The target is PreQ(1) synthase from Chloroflexota, or possibly one domain of it: MLRCYDPSALSRCDAMIQADIKTIPNAKSLRTYTVTLTYPAFRCRYEMEPEKTNFAVMTITYAPNEVIFDFPSFMAYLRSFEDTPISLESAANRVLDDMFERLRPIWARVHVRTEREHGVVIEIAAEHGQPVR

The starting design is a 68-residue minibinder: SSARAVVRLDDDGFSVTFTLADEPMLVTAEGDDPNLDFIIQALEWLIEETDEDNDDLRELLRELKERA

The predicted pose of the binder on its target:
């Protein structure tokens, strides 16, 4: 497991995450639609306790432009977070940023939901672009 | 540990619900004539991940590819 100590080097720590999201052409690029993936097995490590696994349900929605993600590579990308010490807030923003870099969608949203002790529910959402209707 | 997929076609577009073992996974494509390639890829991934020779899933995949 790689560790990040220097806060100014956070972008280098993010290199443990595989941002190799492959794409395929969007055959319906002249149409307006959204696709949604609800991934119930998202895992990462707590930053201050990296021996502990942080579990969440991650829901990803985007409006494709010229490409859509290659599904097997995107699943491998999400799995690559499992040993990464990263907050859920940072993970949501990282996934959103990587999607914009690789897919250039019209709009995208990453939603993360996790349940803590005593039934407390934490929800995080990151969004960018122009929402479609 | 069986995998199941239900594909529904309605007035709002295409919606697919996957159940992978004990963890439900939802894949949808909604809007104006949405791209079925997203759904087809998800189903292909499901078949490969479960390493399951499921004739029902493979027939569903074949039917989806014919509709694209």
């Amino acid at each position: 497991m790689l560790r990040c100590y220097d806060p100014s080097a956070l972008s280098r720590c993010d290199a443990m995450i595989q941002a190799d999201i492959k794409t395929i052409p969007n055959a319906k690029s002249l149409r307006t639609y959204t696709v949604t993936l609800t991934y119930p097995a998202f895992r990462c490590r707590y930053e201050m306790e990296p021996e502990k696994t942080n579990f969440a349900v991650m829901t990803i929605t985007y409006a494709p432009n010229e490409v859509i993600f290659d599904f097997p590579s995107f699943m491998a990308y999400l799995r690559s977070f499992e040993d990464t010490p990263i907050s859920l807030e940072s993970a949501a923003n990282r996934v959103l940023d990587d999607m914009f870099e690789r897919l250039r969608p019209i709009w995208a949203r990453v939603h993360v939901r996790t349940e803590r002790e005593h039934g407390v529910v934490i929800e995080i959402a990151a969004e960018h672009g122009q929402p479609v209707r | 540990s069986s995998a199941r997929a239900v594909v529904r076609l309605d007035d709002d577009g295409f919606s697919v619900t996957f159940t992978l073992a004990d963890e439900p996974m939802l894949v949808t494509a909604e809007g104006d004539d949405p791209n079925l390639d997203f759904i087809i890829q998800a189903l292909e991934w499901l078949i490969e991940e479960t390493d399951e020779d499921n004739d029902d899933l493979r027939e569903l995949l074949r039917e989806l590819k014919e509709r694209a």

All structures and binding outcomes here come from computation, and none has been measured.

The binder lays its third strand alongside a target strand, with backbone hydrogen bonds from its L26, T28 and E30 to the target's T38, T36 and T34. The following loop, binder residues 32 to 35, meets the target's N26, K28, R31 and Y33. The binder's M25 and V27, with F38, Q41, A42 and W45 from its first helix, surround the target's F71. This design is the current lead until a variant improves on it.

The binder's A29 grazes the target's T34 and V35, while its D33 forms salt bridges with the target's K28 and R31. Is the A29G, D33K variant predicted to lose affinity? Yes, a great deal, and no reliable bound structure emerges. Lysine probably repels the basic residues that aspartate attracted, and glycine may loosen the strand, but their effects cannot be separated.

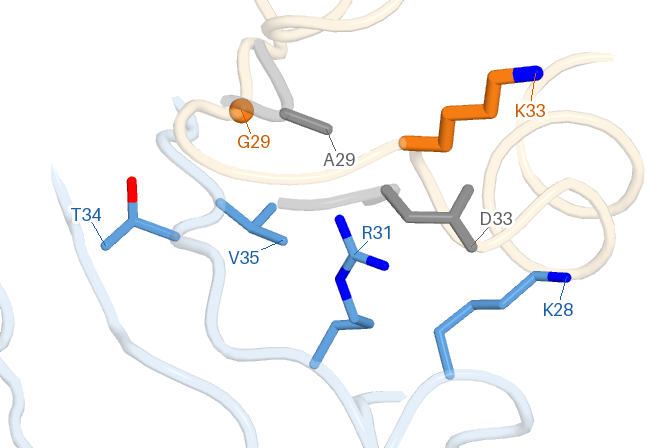
D33K and A29G near the target's K28, R31, T34 and V35, with old side chains gray, new ones orange and target residues blue. Here and below, any dashes link polar atoms that lie close in one sampled model; only those that persist from model to model count as bonds in the text.

The binder's T28 pairs with the target's T36, and its Q41 touches the target's I24, D70 and F71 while hydrogen bonding to the backbone of F69 and F71. With T28Y and Q41L, should it hold on as well as before? Yes, about as well in the model. Tyrosine keeps the pairing and rests against T36, while leucine retains only the I24 contact. Added packing may offset lost hydrogen bonds. Neither edit is kept.

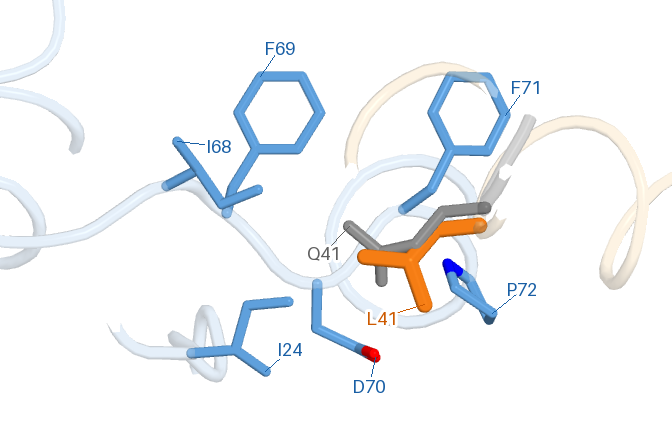
Q41L among the target's I24, I68, F69, D70, F71 and P72.

T28R alone changes the same binder threonine, whose backbone bonds to the target's T36. Might this variant be expected to bind more poorly? No, it should bind better, and it becomes the current lead. Arginine keeps the backbone bond and adds no contact, so the interface does not explain the gain.

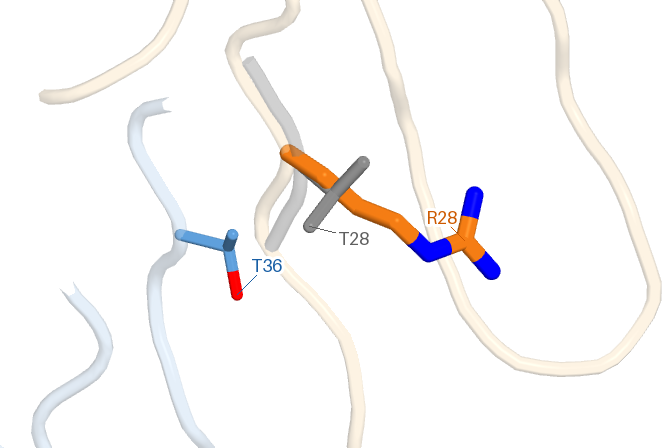
T28R beside the target's T36.

The binder's A42 sits against the target's F71. Would A42I hurt how it sticks? Yes, it is predicted to hurt badly. Isoleucine still touches F71, but the binder's M25 loses the target's L37 and F71, and its D32 loses a backbone bond to the target's T32. The branched side chain probably crowds the ring and shifts the binder.

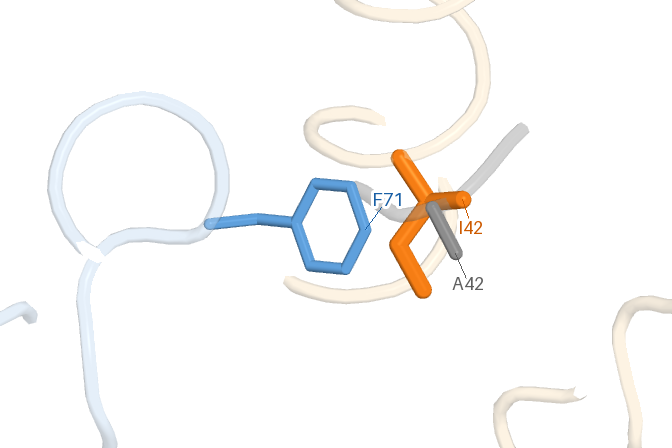
A42I against the target's F71.

The binder's E23 lies on the target's P40, and its F38 on the target's V35 and F69. Does the E23R, F38R variant lose affinity in the model? Yes, heavily. Both arginines keep those neighbors, and the one at 38 also reaches the target's I68 and bonds to the F69 backbone. Burying a charge among nonpolar residues is a likely cost, though E23R may share the blame.

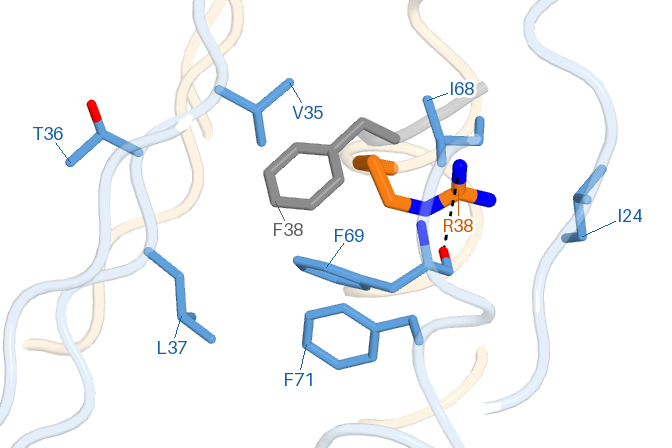
F38R among the target's I24, V35, T36, L37, I68, F69 and F71.

The binder's V27 touches the target's F71, and its D32 makes a salt bridge with the target's R31 and a backbone bond with T32. Is the V27Q, D32V variant expected to hold on as well? No, far less well, and the model cannot place it with confidence. Either a polar group beside the ring or the missing negative charge could be responsible.

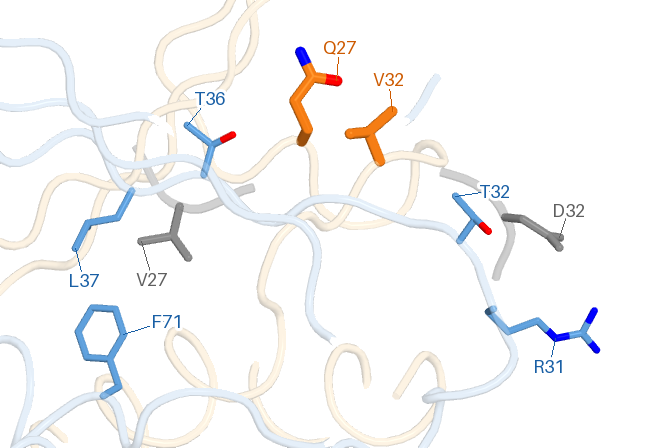
D32V and V27Q, laid onto the earlier design's pose, near the target's R31, T32, T36, L37 and F71.

The binder's L26 and E30 pair with the target's T38 and T34. Might L26Q with E30K be expected to bind more poorly? No, binding should improve, and both edits enter the current lead. The backbone bonds persist, and the binder's M25 gains contact with the target's Y39. These positions plausibly accept new side chains because they bind through the backbone, but neither edit can be credited alone.

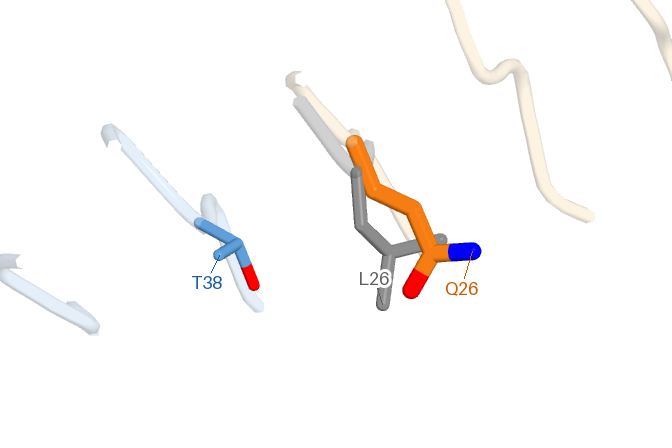
L26Q beside the target's T38.

The binder's D37 only brushes the target's I24, A27 and I68. Would D37A hurt binding? No, it is predicted to help, and it is carried forward. Alanine just skims I68, and the binder's Q41 gives up contacts with the target's F69 and D70. The gain may come from removing a negative charge beside a nonpolar patch.

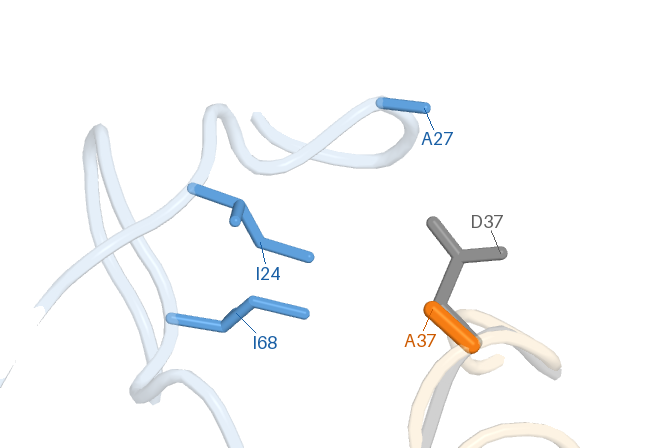
D37A near the target's I24, A27 and I68.

In this updated lead, the binder's A42 still rests on the target's F71. Is A42I predicted to lose affinity here? Yes, again by a wide margin. Although the binder's F38 now reaches F71, its M25 loses the ring and its D32 loses the bond to the target's T32. The repeat suggests there is room only for a small side chain.

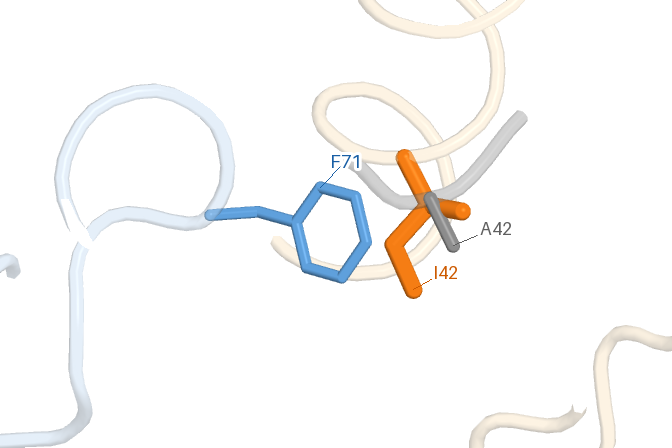
A42I against the target's F71.

The binder's A29 makes only glancing contact with the target's T34 and V35. Does A29S hold on as well in the model? No, much less well. Serine also grazes the target's Y33, but the binder's P34 leaves that ring and its D32 loses the salt bridge to the target's R31. Even a small change here seems to unsettle the neighboring loop.

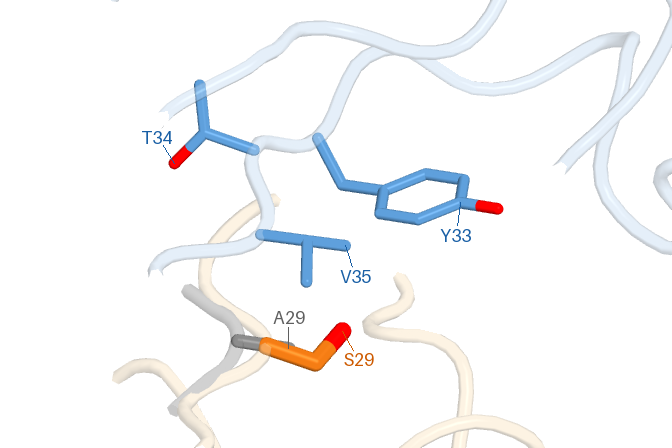
A29S near the target's Y33, T34 and V35.

The binder's N35 hydrogen bonds to the target's N26 and lies against K28 and Y33. Might N35D be expected to bind more poorly? Yes, much more poorly. Aspartate bonds instead to the target's A27 backbone, keeping K28 but losing N26 and Y33, and the binder's D32 loses its bond to the target's T32. Asparagine can donate a side-chain hydrogen bond and aspartate cannot, which may explain the rearrangement.

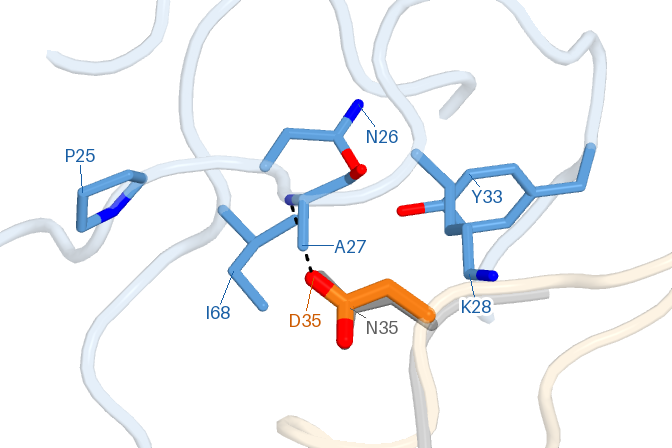
N35D among the target's P25, N26, A27, K28, Y33 and I68.

The binder's D33 pairs its charge with the target's K28 and R31. Would D33P hurt? Yes, severely by prediction, with no dependable bound structure. Proline removes the charge and constrains the backbone. Together with the earlier lysine variant, this suggests the loop needs its acid.

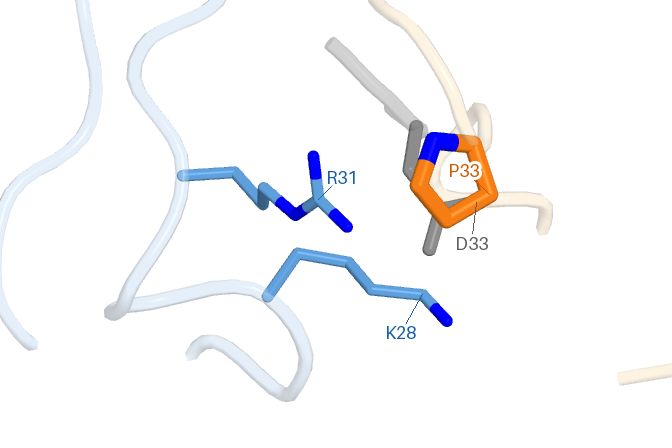
D33P near the target's K28 and R31.

The binder's E23 rests on the target's P40. Is the E23D variant predicted to lose affinity? Yes, a lot. Aspartate keeps both the charge and the P40 contact, yet farther away the binder's F38 loses the target's Y33 and Y62. The local contacts do not account for so large a drop.

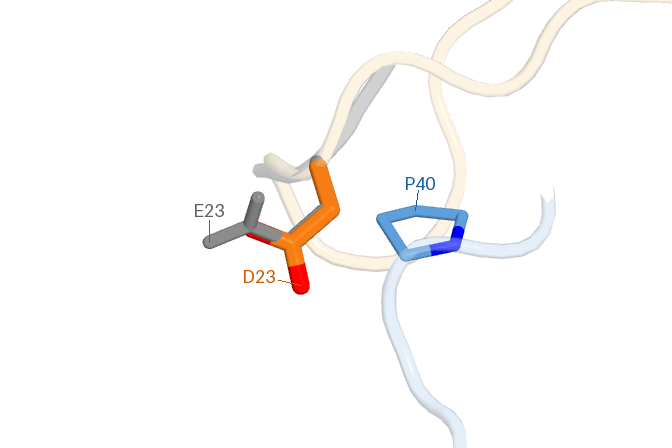
E23D beside the target's P40.

The binder's P24 is at the fringe of the target's P40, and its N35 meets the target's N26, K28 and Y33. With P24R and N35D, should it hold on as well? No, the model has it holding less well. Arginine hardly touches P40, and aspartate again trades N26 for the A27 backbone. The loss is smaller than with N35D alone, so P24R may compensate, though no contact shows how.

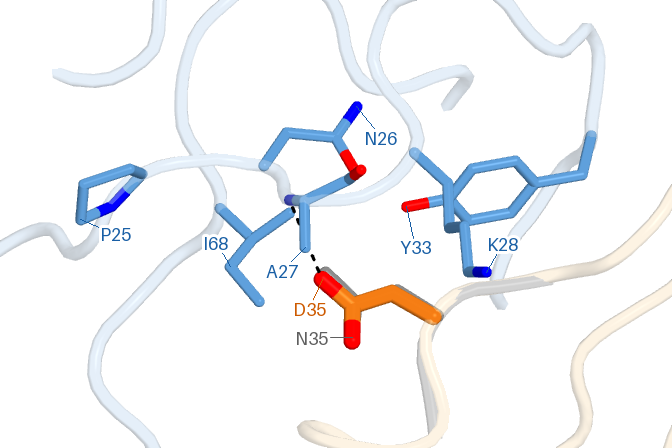
N35D among the target's P25, N26, A27, K28, Y33 and I68.

The binder's P34 lies against the target's Y33. Might P34I be expected to bind more poorly? Yes, far more poorly. Isoleucine still touches the ring, but the binder's D32 loses its hold on the target's R31 and T32. Proline's rigidity probably keeps the loop in shape.

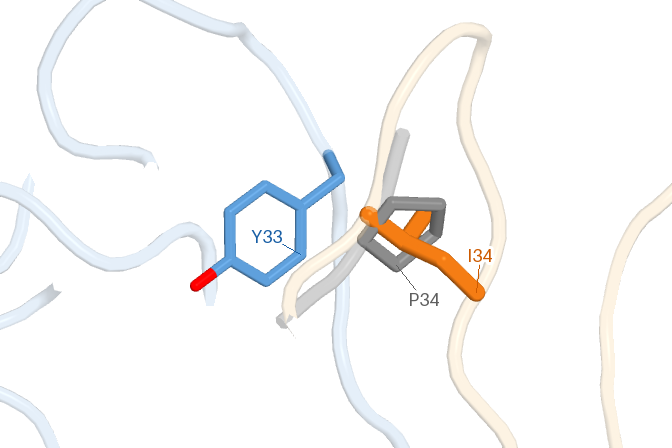
P34I against the target's Y33.

The binder's A37 just skims the target's I68. Would A37K hurt? No, the model shows no real effect, and alanine stays. Lysine lies along the target's I24 and I68, and the binder's Q41 gains a hydrogen bond to the target's D70. Since both alanine and lysine serve, shedding the aspartate probably matters more than adding contacts.

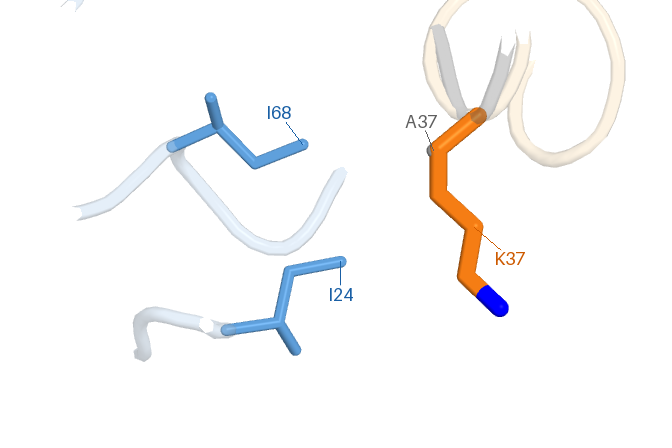
A37K beside the target's I24 and I68.

The best design overall carries L26Q, T28R, E30K and D37A: SSARAVVRLDDDGFSVTFTLADEPMQVRAKGDDPNLAFIIQALEWLIEETDEDNDDLRELLRELKERA

It is predicted to bind far better than the start, and its interface is modelled with confidence.

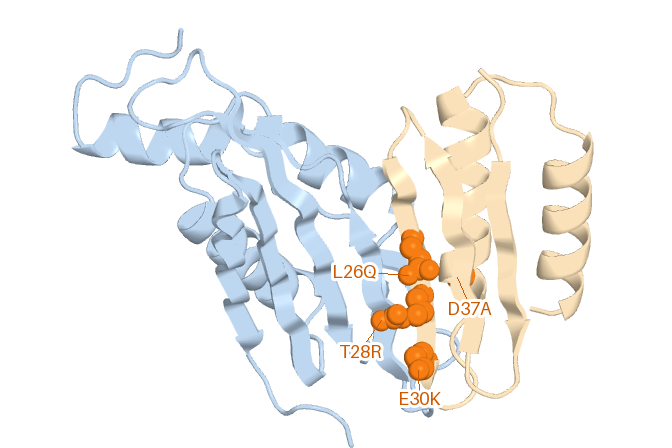
The final complex, with the target pale blue, the binder pale orange and side chains that differ from the start as orange spheres.

For this target, the predictions favor a binder strand that pairs with the target's T34, T36 and T38. Binder positions 26, 28 and 30 supply those backbone bonds and do well with long polar or basic side chains. The target's F71 is best surrounded by the binder's nonpolar M25, V27 and W45 and a small A42, with the binder's aromatic F38 covering the patch around the target's V35 and F69. The binder's E49 keeps a salt bridge to the target's R79, though it is never varied.

The binder's loop appears least forgiving. The predictions favor aspartates at 32 and 33 facing the target's R31 and K28, a rigid P34 against the target's Y33, and a neutral N35 bonding to the target's N26. They also favor keeping the binder's E23 and A29, while avoiding bulk at 42, aspartate at 35 or 37 and, less certainly, a charge at 38 or a polar residue at 27.